# Antibody Fv against RecX: what each swap did at the interface

The target is the regulatory protein RecX from Eubacteriales.

Target sequence: MSRLTGNETTEELEKKAKQQAMVLLQRMDRTEAELRQKLKEKGYPIQAEDCAVNYVKAYHYIDDERYARHYIERNQKKKGRRLIQIELEKKGIDPLIINKCMDITEDTEWNAVVELLEKKTKGRLPQNEKEEQRLYAYCIRRGFPFGVVKSAMQHWNETVEIRQENV

Starting antibody, heavy then light, numbered sequentially along each chain: VH: EVQLVESGGGLVQPGGSLRLSCAASGFTIRYYDIHWVRQAPGKGLEWVASIWPYFGLSYYADSVKGRFTISADTSKNTAYLQMNSLRAEDTAVYYCARDDDEDLMGMAYWGQGTLVTVSS VL: DIQMTQSPSSLSASVGDRVTITCRASQSFDLDAAWYQQKPGKAPKLLIYSSSTLHSGVPSRFSGSRSGTDFTLTISSLQPEDFATYYCQQEEDIPATFGQGTKVEIK

Modelled complex:
């Protein structure tokens, strides 16, 4: 791929923009907003950018709904819905698309919190209220809803207590 | 380009007030933790306060709780630190900082700081 | 608040020396730490996040590690531009506390 010289015709710019888009997509799946930003950084004018983006959309080389579903699936065991929402919005995906794709169940989030607590504590109970509050804050900042975190922490505490009693 | 620019520092008497601003560009503050970190002359870094506007969460160091208020105006892409009941020990350079895109707590972007001097 | 106890408070070393700085967190749960470099009159610069991940553009002579609640920053071969004060910071909880700092003086 040659760099832009500033002497390109509209047709040459469009062709080069399509080629650049394909190169960028060979490296990873991207959102429309990310691809547009990359083309802008490379110096392509909006007309060439639009042409390239419409081309790769038409052939499903990018698809924000597909991106969002895959992102949610990959991250739902490690992150709560609120954090996943923010991350997809940062990537420039329309909130309506994100809401349509956000199919994480409370059970999935609950189990994710239990797993995070086990990893974070290595099976040890908080020794005081301050440590418990820090675990709460940790889970909230990972994007999990307050009610899910409260329920999961209660269950996890009970599980650890039983485990310690059954040597 | 991510940039943070602090302003509003100056000389103030004990018991006085100041409002610091952190003007952000290159990103939307709604989606990030914004932190205030201060450094007294010849001393180390001290975290002061944080805000994450999306979650509506704000936190304060014990040393400033009840005296300082962190806030954000997302329409102006600016965070603020309202400092009341200032004391000599509040004298410091005040930095604002933003987290890393990949790490919730790593402060990857910093402003140049604004000096607050509290002196009789 | 989680306390980050950093040591030493200062050190002098020659160019080429291996330098090690440590932090200990007061909390018993595992957490991660960040490391910052600050030169006089400048804002801090992020070096290491998530205890061991090198931030973009940071030279490979810097490395970080964690063992439980103990964190280590290592400079494998000290360079003249590494004259600075270094801070650790806990990453996993609010408040976002810093260690007291380590001043590294060259020659």
């Amino acid at each position: 791929m040659s760099r832009l010289t500033g002497n390109e015709t509209t047709e040459e710019l469009e062709k080069k923009a399509k080629q650049q888009a394909m190169v960028l997509l060979q490296r990873m799946d991207r959102t429309e907003a990310e691809l547009r930003q990359k083309l802008k950084e490379k110096g392509y004018p909006i007309q060439a950018e639009d042409c390239a983006v419409n081309y790769v959309k038409a052939y499903h080389y990018i698809d924000d709904e597909r991106y969002a579903r895959h992102y949610i699936e990959r991250n739902q065991k490690k992150k709560g819905r609120r954090l996943i929402q923010i991350e997809l919005e940062k990537k420039g995906i329309d909130p309506l698309i994100i809401n349509k794709c956000m199919d994480i169940t409370e059970d999935t989030e609950w189990n994710a919190v239990v797993e995070l607590l086990e990893k974070k504590t290595k099976g040890r109970l908080p020794q005081n209220e301050k440590e418990e509050q820090r675990l709460y804050a940790y889970c909230i900042r990972r994007g999990f809803p307050f009610g899910v975190v409260k329920s999961a922490m209660q269950h996890w505490n009970e599980t650890v207590e039983i485990r310690q009693e059954n040597v | 380009e991510v940039q943070l620019v602090e302003s509003g520092g100056g000389l103030v008497q004990p018991g006085g007030s100041l409002r610091l601003s952190c003007a952000a560009s290159g990103f939307t503050i709604r989606y990030y933790d914004i932190h205030w970190v201060r450094q007294a002359p010849g001393k180390g870094l001290e975290w002061v306060a944080s805000i994450w506007p999306y979650f509506g969460l704000s936190y304060y160091a014990d040393s400033v709780k009840g005296r300082f208020t962190i806030s954000a105006d997302t329409s102006k892409n600016t965070a603020y630190l309202q400092m009341n009941s200032l004391r000599a020990e509040d004298t410091a350079v005040y930095y604002c900082a933003r987290d890393d895109d990949e790490d919730l707590m790593g402060m990857a972007y910093w402003g140049q700081g604004t000096l607050v001097t509290v002196s009789s | 608040d989680i306390q980050m106890t950093q040591s030493p408070s200062s050190l002098s070393a020659s160019v080429g020396d291996r330098v090690t700085i440590t932090c200990r967190a007061s909390q018993s749960f595992d957490l991660d730490a960040a490391w910052y470099q600050q030169k006089p009159g400048k804002a801090p610069k992020l070096l290491i996040y998530s205890s061991s991940t090198l931030h973009s553009g940071v030279p490979s002579r810097f490395s970080g590690s964690r063992s439980g609640t103990d964190f280590t920053l290592t400079i494998s071969s000290l360079q003249p531009e590494d004259f600075a004060t270094y801070y650790c910071q806990q990453e996993e909880d609010i408040p976002a506390t810093f260690g007291q700092g380590t001043k590294v003086e060259i020659k």

The structures and the binding changes below are computed, not measured: they reflect how favorably a structure prediction model rated each variant's interface.

## 1. Heavy Y31A + light D30W

This trial paired heavy Y31A, in CDR-H1, with light D30W, in CDR-L1. The pair came out far behind in the prediction, so the parent sequence stayed as it was. Heavy Tyr31 had rested against the target's Ile86, Glu89 and Lys90, with a hydrogen bond to Glu89. Light Asp30 had formed a salt bridge with Lys122 and backbone hydrogen bonds to Lys120. The model could not place the new interface with any confidence. One swap cut away a large side chain and the other replaced an acid with a bulky neutral ring, and either could be to blame.

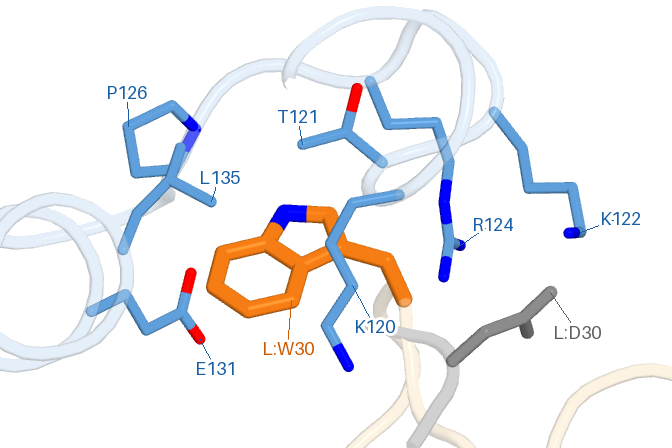
Light D30W, with the old side chain in gray, the new one in orange and the target's residues, including Lys120, Lys122 and Arg124, in blue. The close-ups each come from a single predicted structure, whose polar contacts are dashed; a bond that most other predictions lack is treated as absent in the text.

## 2. Light D30K

Here light Asp30 was replaced alone, reversing its charge. The swap was predicted to be tolerated, with no real change, and the parent sequence was kept. Lys30 lost the salt bridge with the target's Lys122, yet it held the backbone hydrogen bonds to Lys120 and lay against that residue. Those backbone bonds do not depend on the side chain's charge, which may be why placing a lysine among lysines cost so little. Nearby, light Gln27 gained a hydrogen bond to Arg134, while light Asp93 lost its packing there.

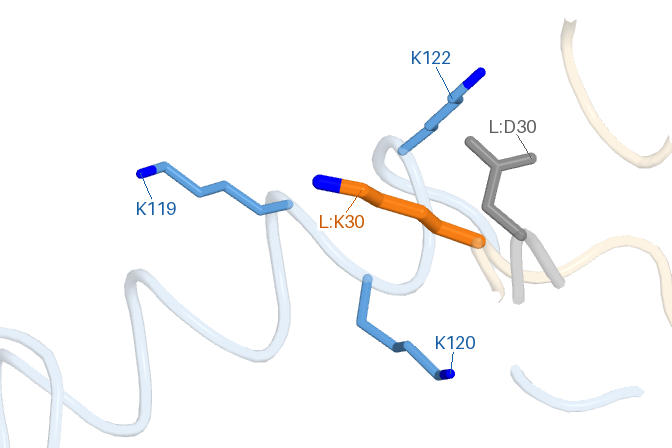
Light D30K beside the target's Lys119, Lys120 and Lys122.

## 3. Heavy L104F + light Q27Y

Heavy L104F, in CDR-H3, was combined with light Q27Y, in CDR-L1. The prediction put the pair level with the parent sequence, which was not replaced. Heavy Leu104 had only grazed the target's Leu83, Arg141 and Arg142, and Phe104 held no lasting contact. Light Gln27 had skimmed Arg134, whereas Tyr27 packed against it. An aromatic ring can sit well on an arginine, so that gain may have offset losses elsewhere, such as one of light Asp30's backbone bonds with Lys120.

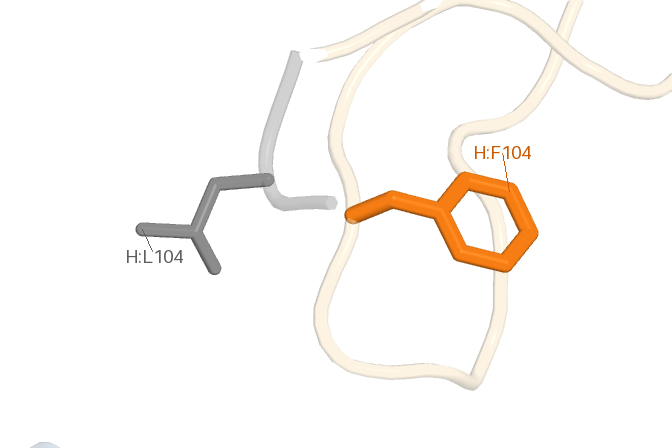
Heavy L104F, with the old binder laid onto the new pose and no target residue close enough to be drawn.

## 4. Heavy L104P

The same CDR-H3 position was changed to proline, alone. The swap was predicted to be damaging, and the parent sequence stood. Pro104 lost the light touch on the target's Leu83, Arg141 and Arg142. Heavy Trp52 also let go of Leu83, and light Asp30 lost a backbone bond with Lys120. Phe104 had lost its direct contact too without a penalty, though with a partner swap. Proline's rigid backbone, which could reshape the loop, is therefore a plausible cause.

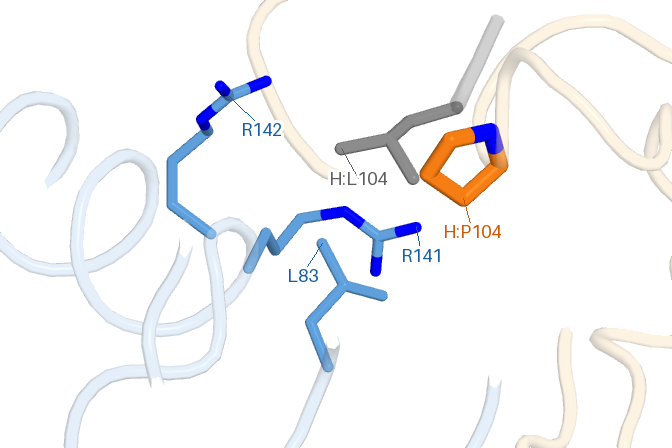
Heavy L104P near the target's Leu83, Arg141 and Arg142.

## 5. Heavy L57I + light I94W

Heavy L57I, in CDR-H2, was tried with light I94W, in CDR-L3. Together they were predicted to be tolerated, with no meaningful shift, so the parent sequence did not change. Heavy Leu57 had brushed the target's Ile140 and light Ile94 had packed on Arg141; neither replacement kept a steady contact. Heavy Asp33 also lost its salt bridge with Arg141. Against that, heavy Tyr54 gained packing and a hydrogen bond at Glu89, and light Gln27 bonded to Arg134. Gains and losses seem to have roughly cancelled.

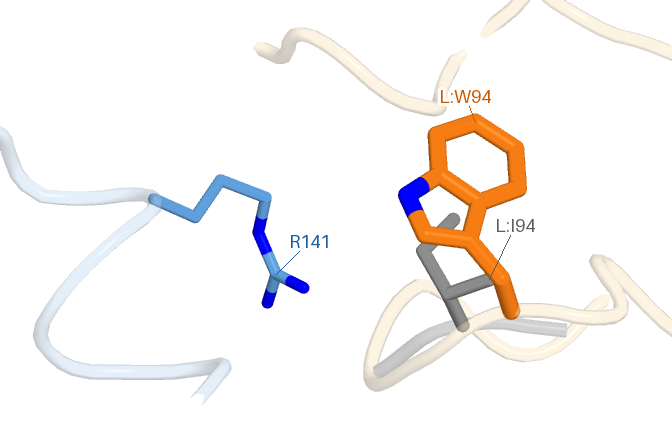
Light I94W beside the target's Arg141.

## 6. Heavy D33E

This trial lengthened an acid in CDR-H1 by one carbon. It came out ahead in the prediction, and Glu33 was carried into the parent sequence. Asp33 had formed a salt bridge with the target's Arg141, and Glu33 formed it too. The visible differences lay nearby: heavy Tyr54 gained a backbone hydrogen bond to Arg82, and heavy Phe55 reached Leu83 and Gly143, while light Phe29 lost Glu131. Perhaps the longer acid let CDR-H2 settle closer, but the contacts do not prove it.

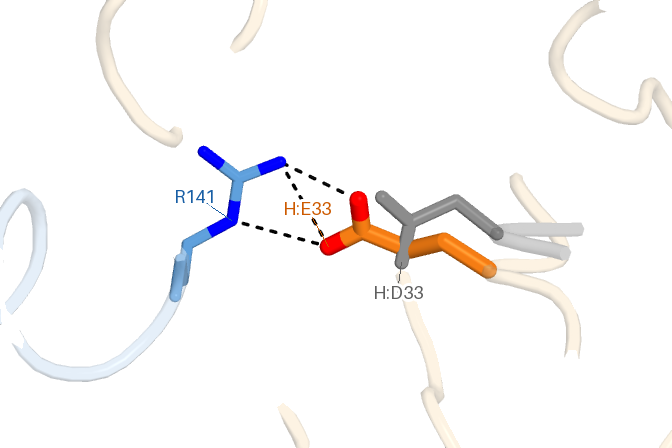
Heavy D33E facing the target's Arg141.

## 7. Light E92D

Light Glu92, in CDR-L3, was shortened to aspartate. The swap was predicted to be tolerated, about equal to the parent sequence, which was retained. Asp92 kept the salt bridge with the target's Lys120 and the packing on Tyr138, and added a backbone hydrogen bond to Arg141. Light Asp30 gained a salt bridge with Lys122 but lost some of its hold on Lys120. Keeping the negative charge beside Lys120 probably mattered more than the side chain's length.

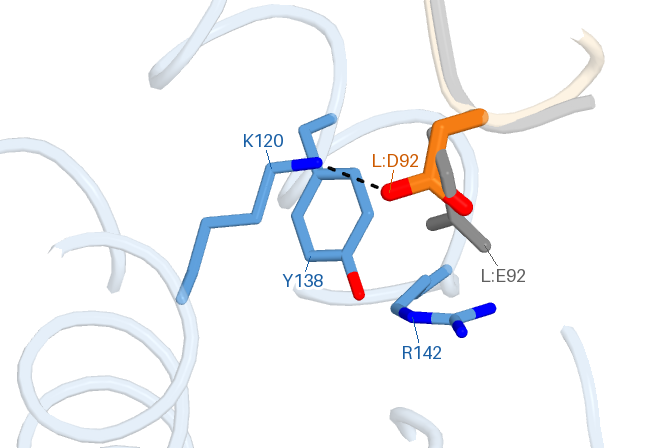
Light E92D near the target's Lys120, Tyr138 and Arg142.

## 8. Heavy E33Q + light F29H

Heavy E33Q was joined by light F29H, in CDR-L1. The prediction placed the pair far behind, and the parent sequence was left alone. Heavy Glu33 had held the target's Arg141 in a salt bridge; neutral Gln33 merely grazed it. Light Phe29 had packed on Lys120, Thr121, Pro126 and Leu135, and His29 kept only Lys120. Losing a charge opposite arginine and a greasy ring beside proline and leucine would both be expected to hurt, but the trial cannot divide the blame.

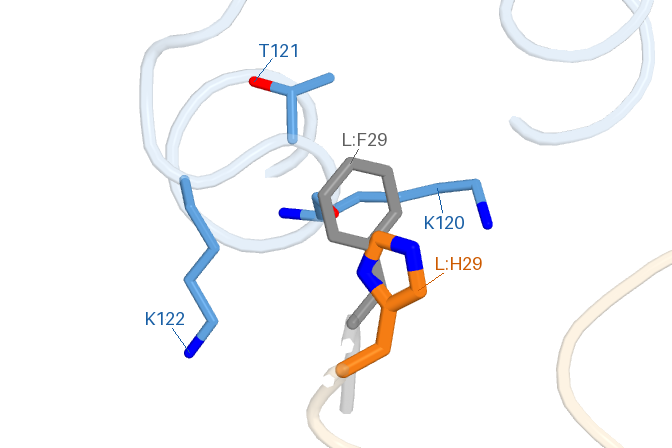
Light F29H, with the old binder laid onto the new pose, near the target's Lys120, Thr121 and Lys122.

## 9. Heavy W52Y

Heavy Trp52, in CDR-H2, was changed to tyrosine on its own. The swap was predicted to be severely damaging, so the parent sequence kept its tryptophan. Trp52 had packed on the target's Leu83, Ile86 and Arg141, whereas Tyr52 touched only Ile86. The smaller ring probably could not cover the same surface. Light Asp30 gained a salt bridge with Lys122, but this evidently did not make up the difference.

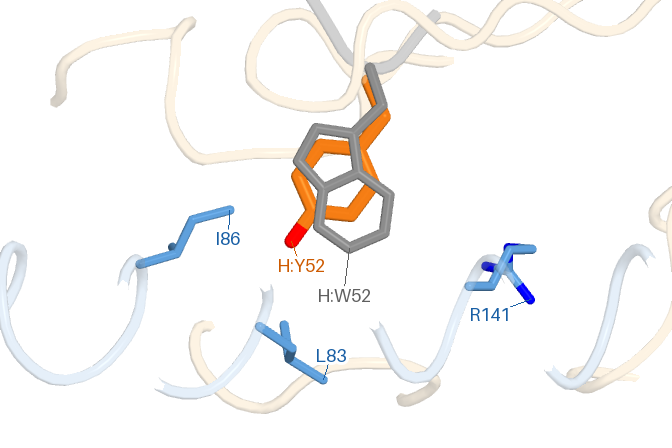
Heavy W52Y against the target's Leu83, Ile86 and Arg141.

## 10. Heavy F55L + light A96L

Heavy F55L, in CDR-H2, was paired with light A96L, in CDR-L3. The pair came out ahead in the prediction, and both swaps entered the parent sequence. Heavy Phe55 had packed on the target's Arg82, Leu83, Ile86 and Gly143, while Leu55 kept only Arg82 and Ile86. Light Ala96 had made no steady contact, and Leu96 just grazed Arg141. Heavy Tyr54 gained a hydrogen bond to Glu89, and light Ile94 gained packing on Ala137. The direct contacts do not clearly explain the gain, and the credit cannot be split.

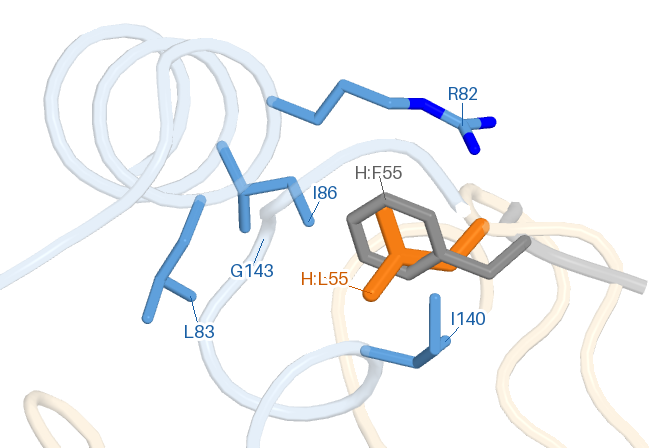
Heavy F55L near the target's Arg82, Leu83, Ile86, Ile140 and Gly143.

## 11. Light E92D

The swap from trial 7 was repeated on the newer parent sequence. Again it was predicted to be tolerated, with no clear change, and Glu92 remained. This time Asp92 lost the salt bridge with the target's Lys120, but kept its packing on Tyr138 and its backbone hydrogen bond to Arg141. Those remaining contacts may be enough to hold this part of CDR-L3 in place.

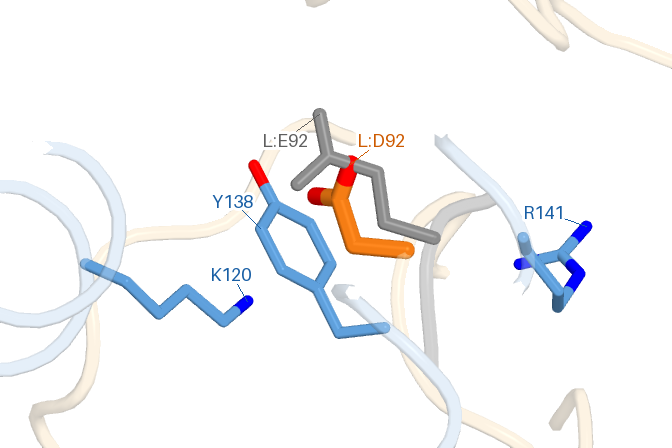
Light E92D near the target's Lys120, Tyr138 and Arg141.

## 12. Heavy Y31E + heavy L104D

Two heavy swaps, Y31E in CDR-H1 and L104D in CDR-H3, were made together. The prediction showed no real difference, and the parent sequence was unchanged. Glu31 still packed on the target's Ile86 and Lys90 and gained a backbone hydrogen bond to Lys90, but lost both the packing and the hydrogen bond at Glu89. Asp104 gave up packing on Arg141 for a glancing touch on Arg142. An acid at 31 suits Lys90 but not Glu89, which fits a neutral result.

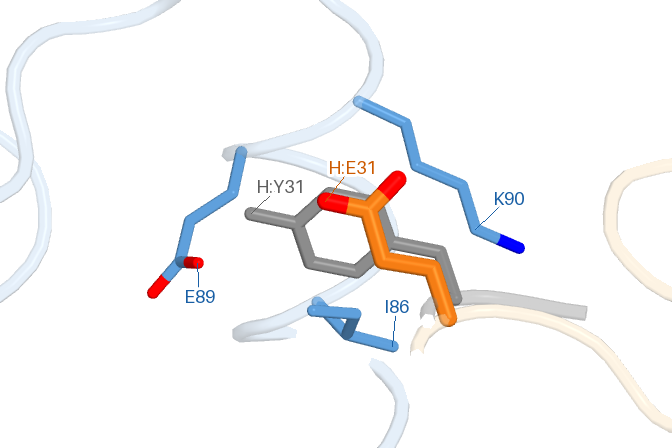
Heavy Y31E facing the target's Ile86, Glu89 and Lys90.

## 13. Heavy L55V + light D93L

Heavy L55V was combined with light D93L, in CDR-L3. The pair came out behind in the prediction, so neither swap was kept in the parent sequence. Val55 held the target's Arg82 but lost Ile86. Light Asp93 had formed a salt bridge with Lys120 and packed on Arg134; Leu93 packed on Tyr138 instead. Light Ile2 also lost Arg134. Valine's shorter side chain may explain the missing Ile86 contact, though the share owed to each swap is unknown.

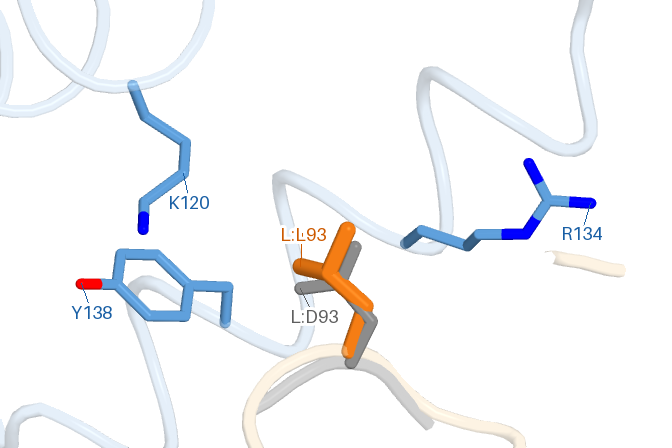
Light D93L near the target's Lys120, Arg134 and Tyr138.

## 14. Light E92D + light I94Y

Light E92D returned, now with I94Y two residues along CDR-L3. Together they were predicted to be damaging, and the parent sequence stayed put. Asp92 kept its salt bridge with the target's Lys120 and its packing on Tyr138, but lost the backbone hydrogen bond to Arg141. Tyr94 bonded to and packed on Arg141, yet lost Ala137. Since E92D alone had been tolerated on this same parent, suspicion falls on I94Y or on the combination, perhaps because tyrosine is bulkier and more polar.

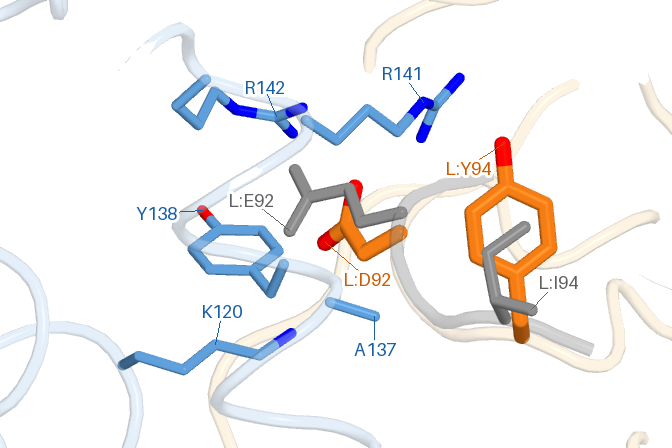
Light E92D and I94Y near the target's Lys120, Ala137, Tyr138, Arg141 and Arg142.

## 15. Heavy Y31L + light D93F

Heavy Y31L was paired with light D93F. The pair was predicted to be advantageous, and both swaps joined the parent sequence. Leu31 kept the packing on the target's Ile86, Glu89 and Lys90, losing only the hydrogen bond to Glu89. Phe93 gave up Asp93's salt bridge with Lys120 but packed on Lys120, Arg134 and Tyr138 together. A broad aromatic ring plausibly suits that patch, though the two swaps were never separated.

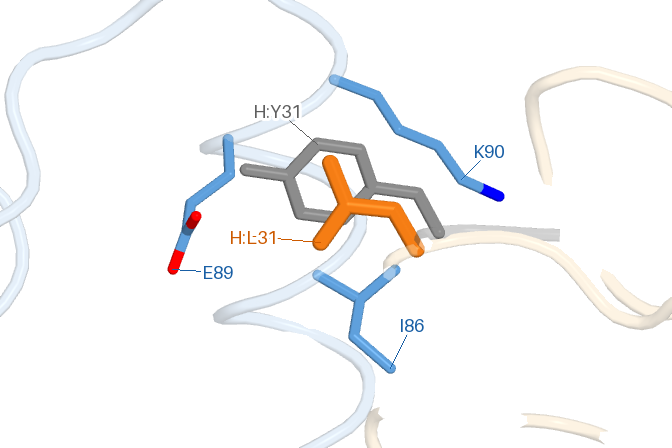
Heavy Y31L against the target's Ile86, Glu89 and Lys90.

## 16. Light E91L

Light Glu91, in CDR-L3, was changed to leucine. The swap was predicted to be tolerated, matching the parent sequence, which was not updated. Glu91 had barely met the target's Arg141, and Leu91 made a backbone hydrogen bond to it. Light Ile94 regained Ala137, while light Gln27 lost its hydrogen bond to Arg134. With so little side-chain contact at 91 to begin with, a small effect is unsurprising.

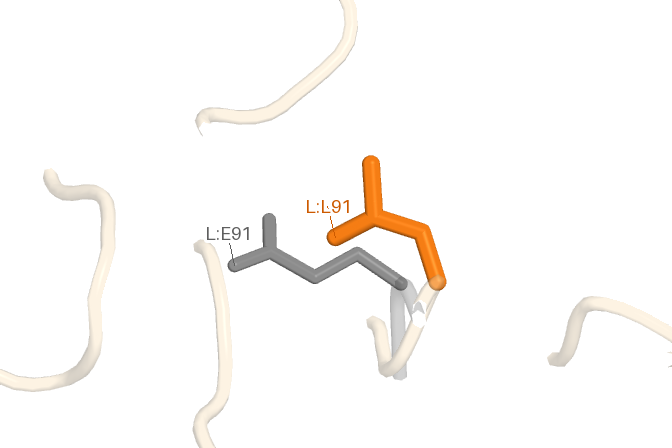
Light E91L, with no target residue close enough to be drawn.

## The best design and what this target wants

The best design was the parent sequence left by trial 15, carrying heavy Y31L, D33E and F55L with light D93F and A96L. It was predicted to be far ahead of the starting antibody.

Best design: VH: EVQLVESGGGLVQPGGSLRLSCAASGFTIRLYEIHWVRQAPGKGLEWVASIWPYLGLSYYADSVKGRFTISADTSKNTAYLQMNSLRAEDTAVYYCARDDDEDLMGMAYWGQGTLVTVSS VL: DIQMTQSPSSLSASVGDRVTITCRASQSFDLDAAWYQQKPGKAPKLLIYSSSTLHSGVPSRFSGSRSGTDFTLTISSLQPEDFATYYCQQEEFIPLTFGQGTKVEIK

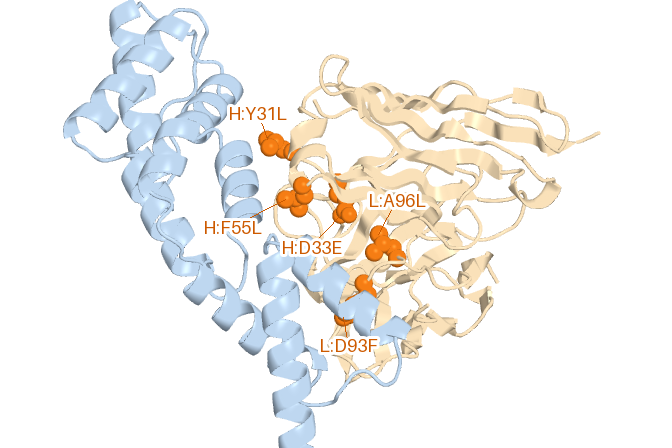
The whole final complex, with the target in pale blue, the binder in pale orange and the side chains that differ from the start as orange spheres.

On the heavy chain, the predictions favor tryptophan at 52, the clearest single result, covering the target's Leu83 and Ile86. They favor an acid at 33 facing Arg141, with glutamate ahead of aspartate; neutral glutamine appeared only in a pair that fell far behind. Position 31 seems to want a side chain with some size against Ile86 and Lys90, such as leucine or tyrosine, and 55 seems to suit leucine, though both readings rest on paired swaps. Proline at 104 is best avoided.

On the light chain, phenylalanine at 93 looks suited to Lys120, Arg134 and Tyr138, and phenylalanine at 29 to Thr121, Pro126 and Leu135, again from paired swaps. Either acid works at 92. Isoleucine at 94 looks safer than tyrosine. Position 30 accepted lysine as well as aspartate, so its backbone bonds may matter more than its charge. In general, the predictions favor acids and aromatic rings near this target's many lysines and arginines, greasy side chains on its exposed leucine and isoleucine, and no trimming of the large residues that cover them.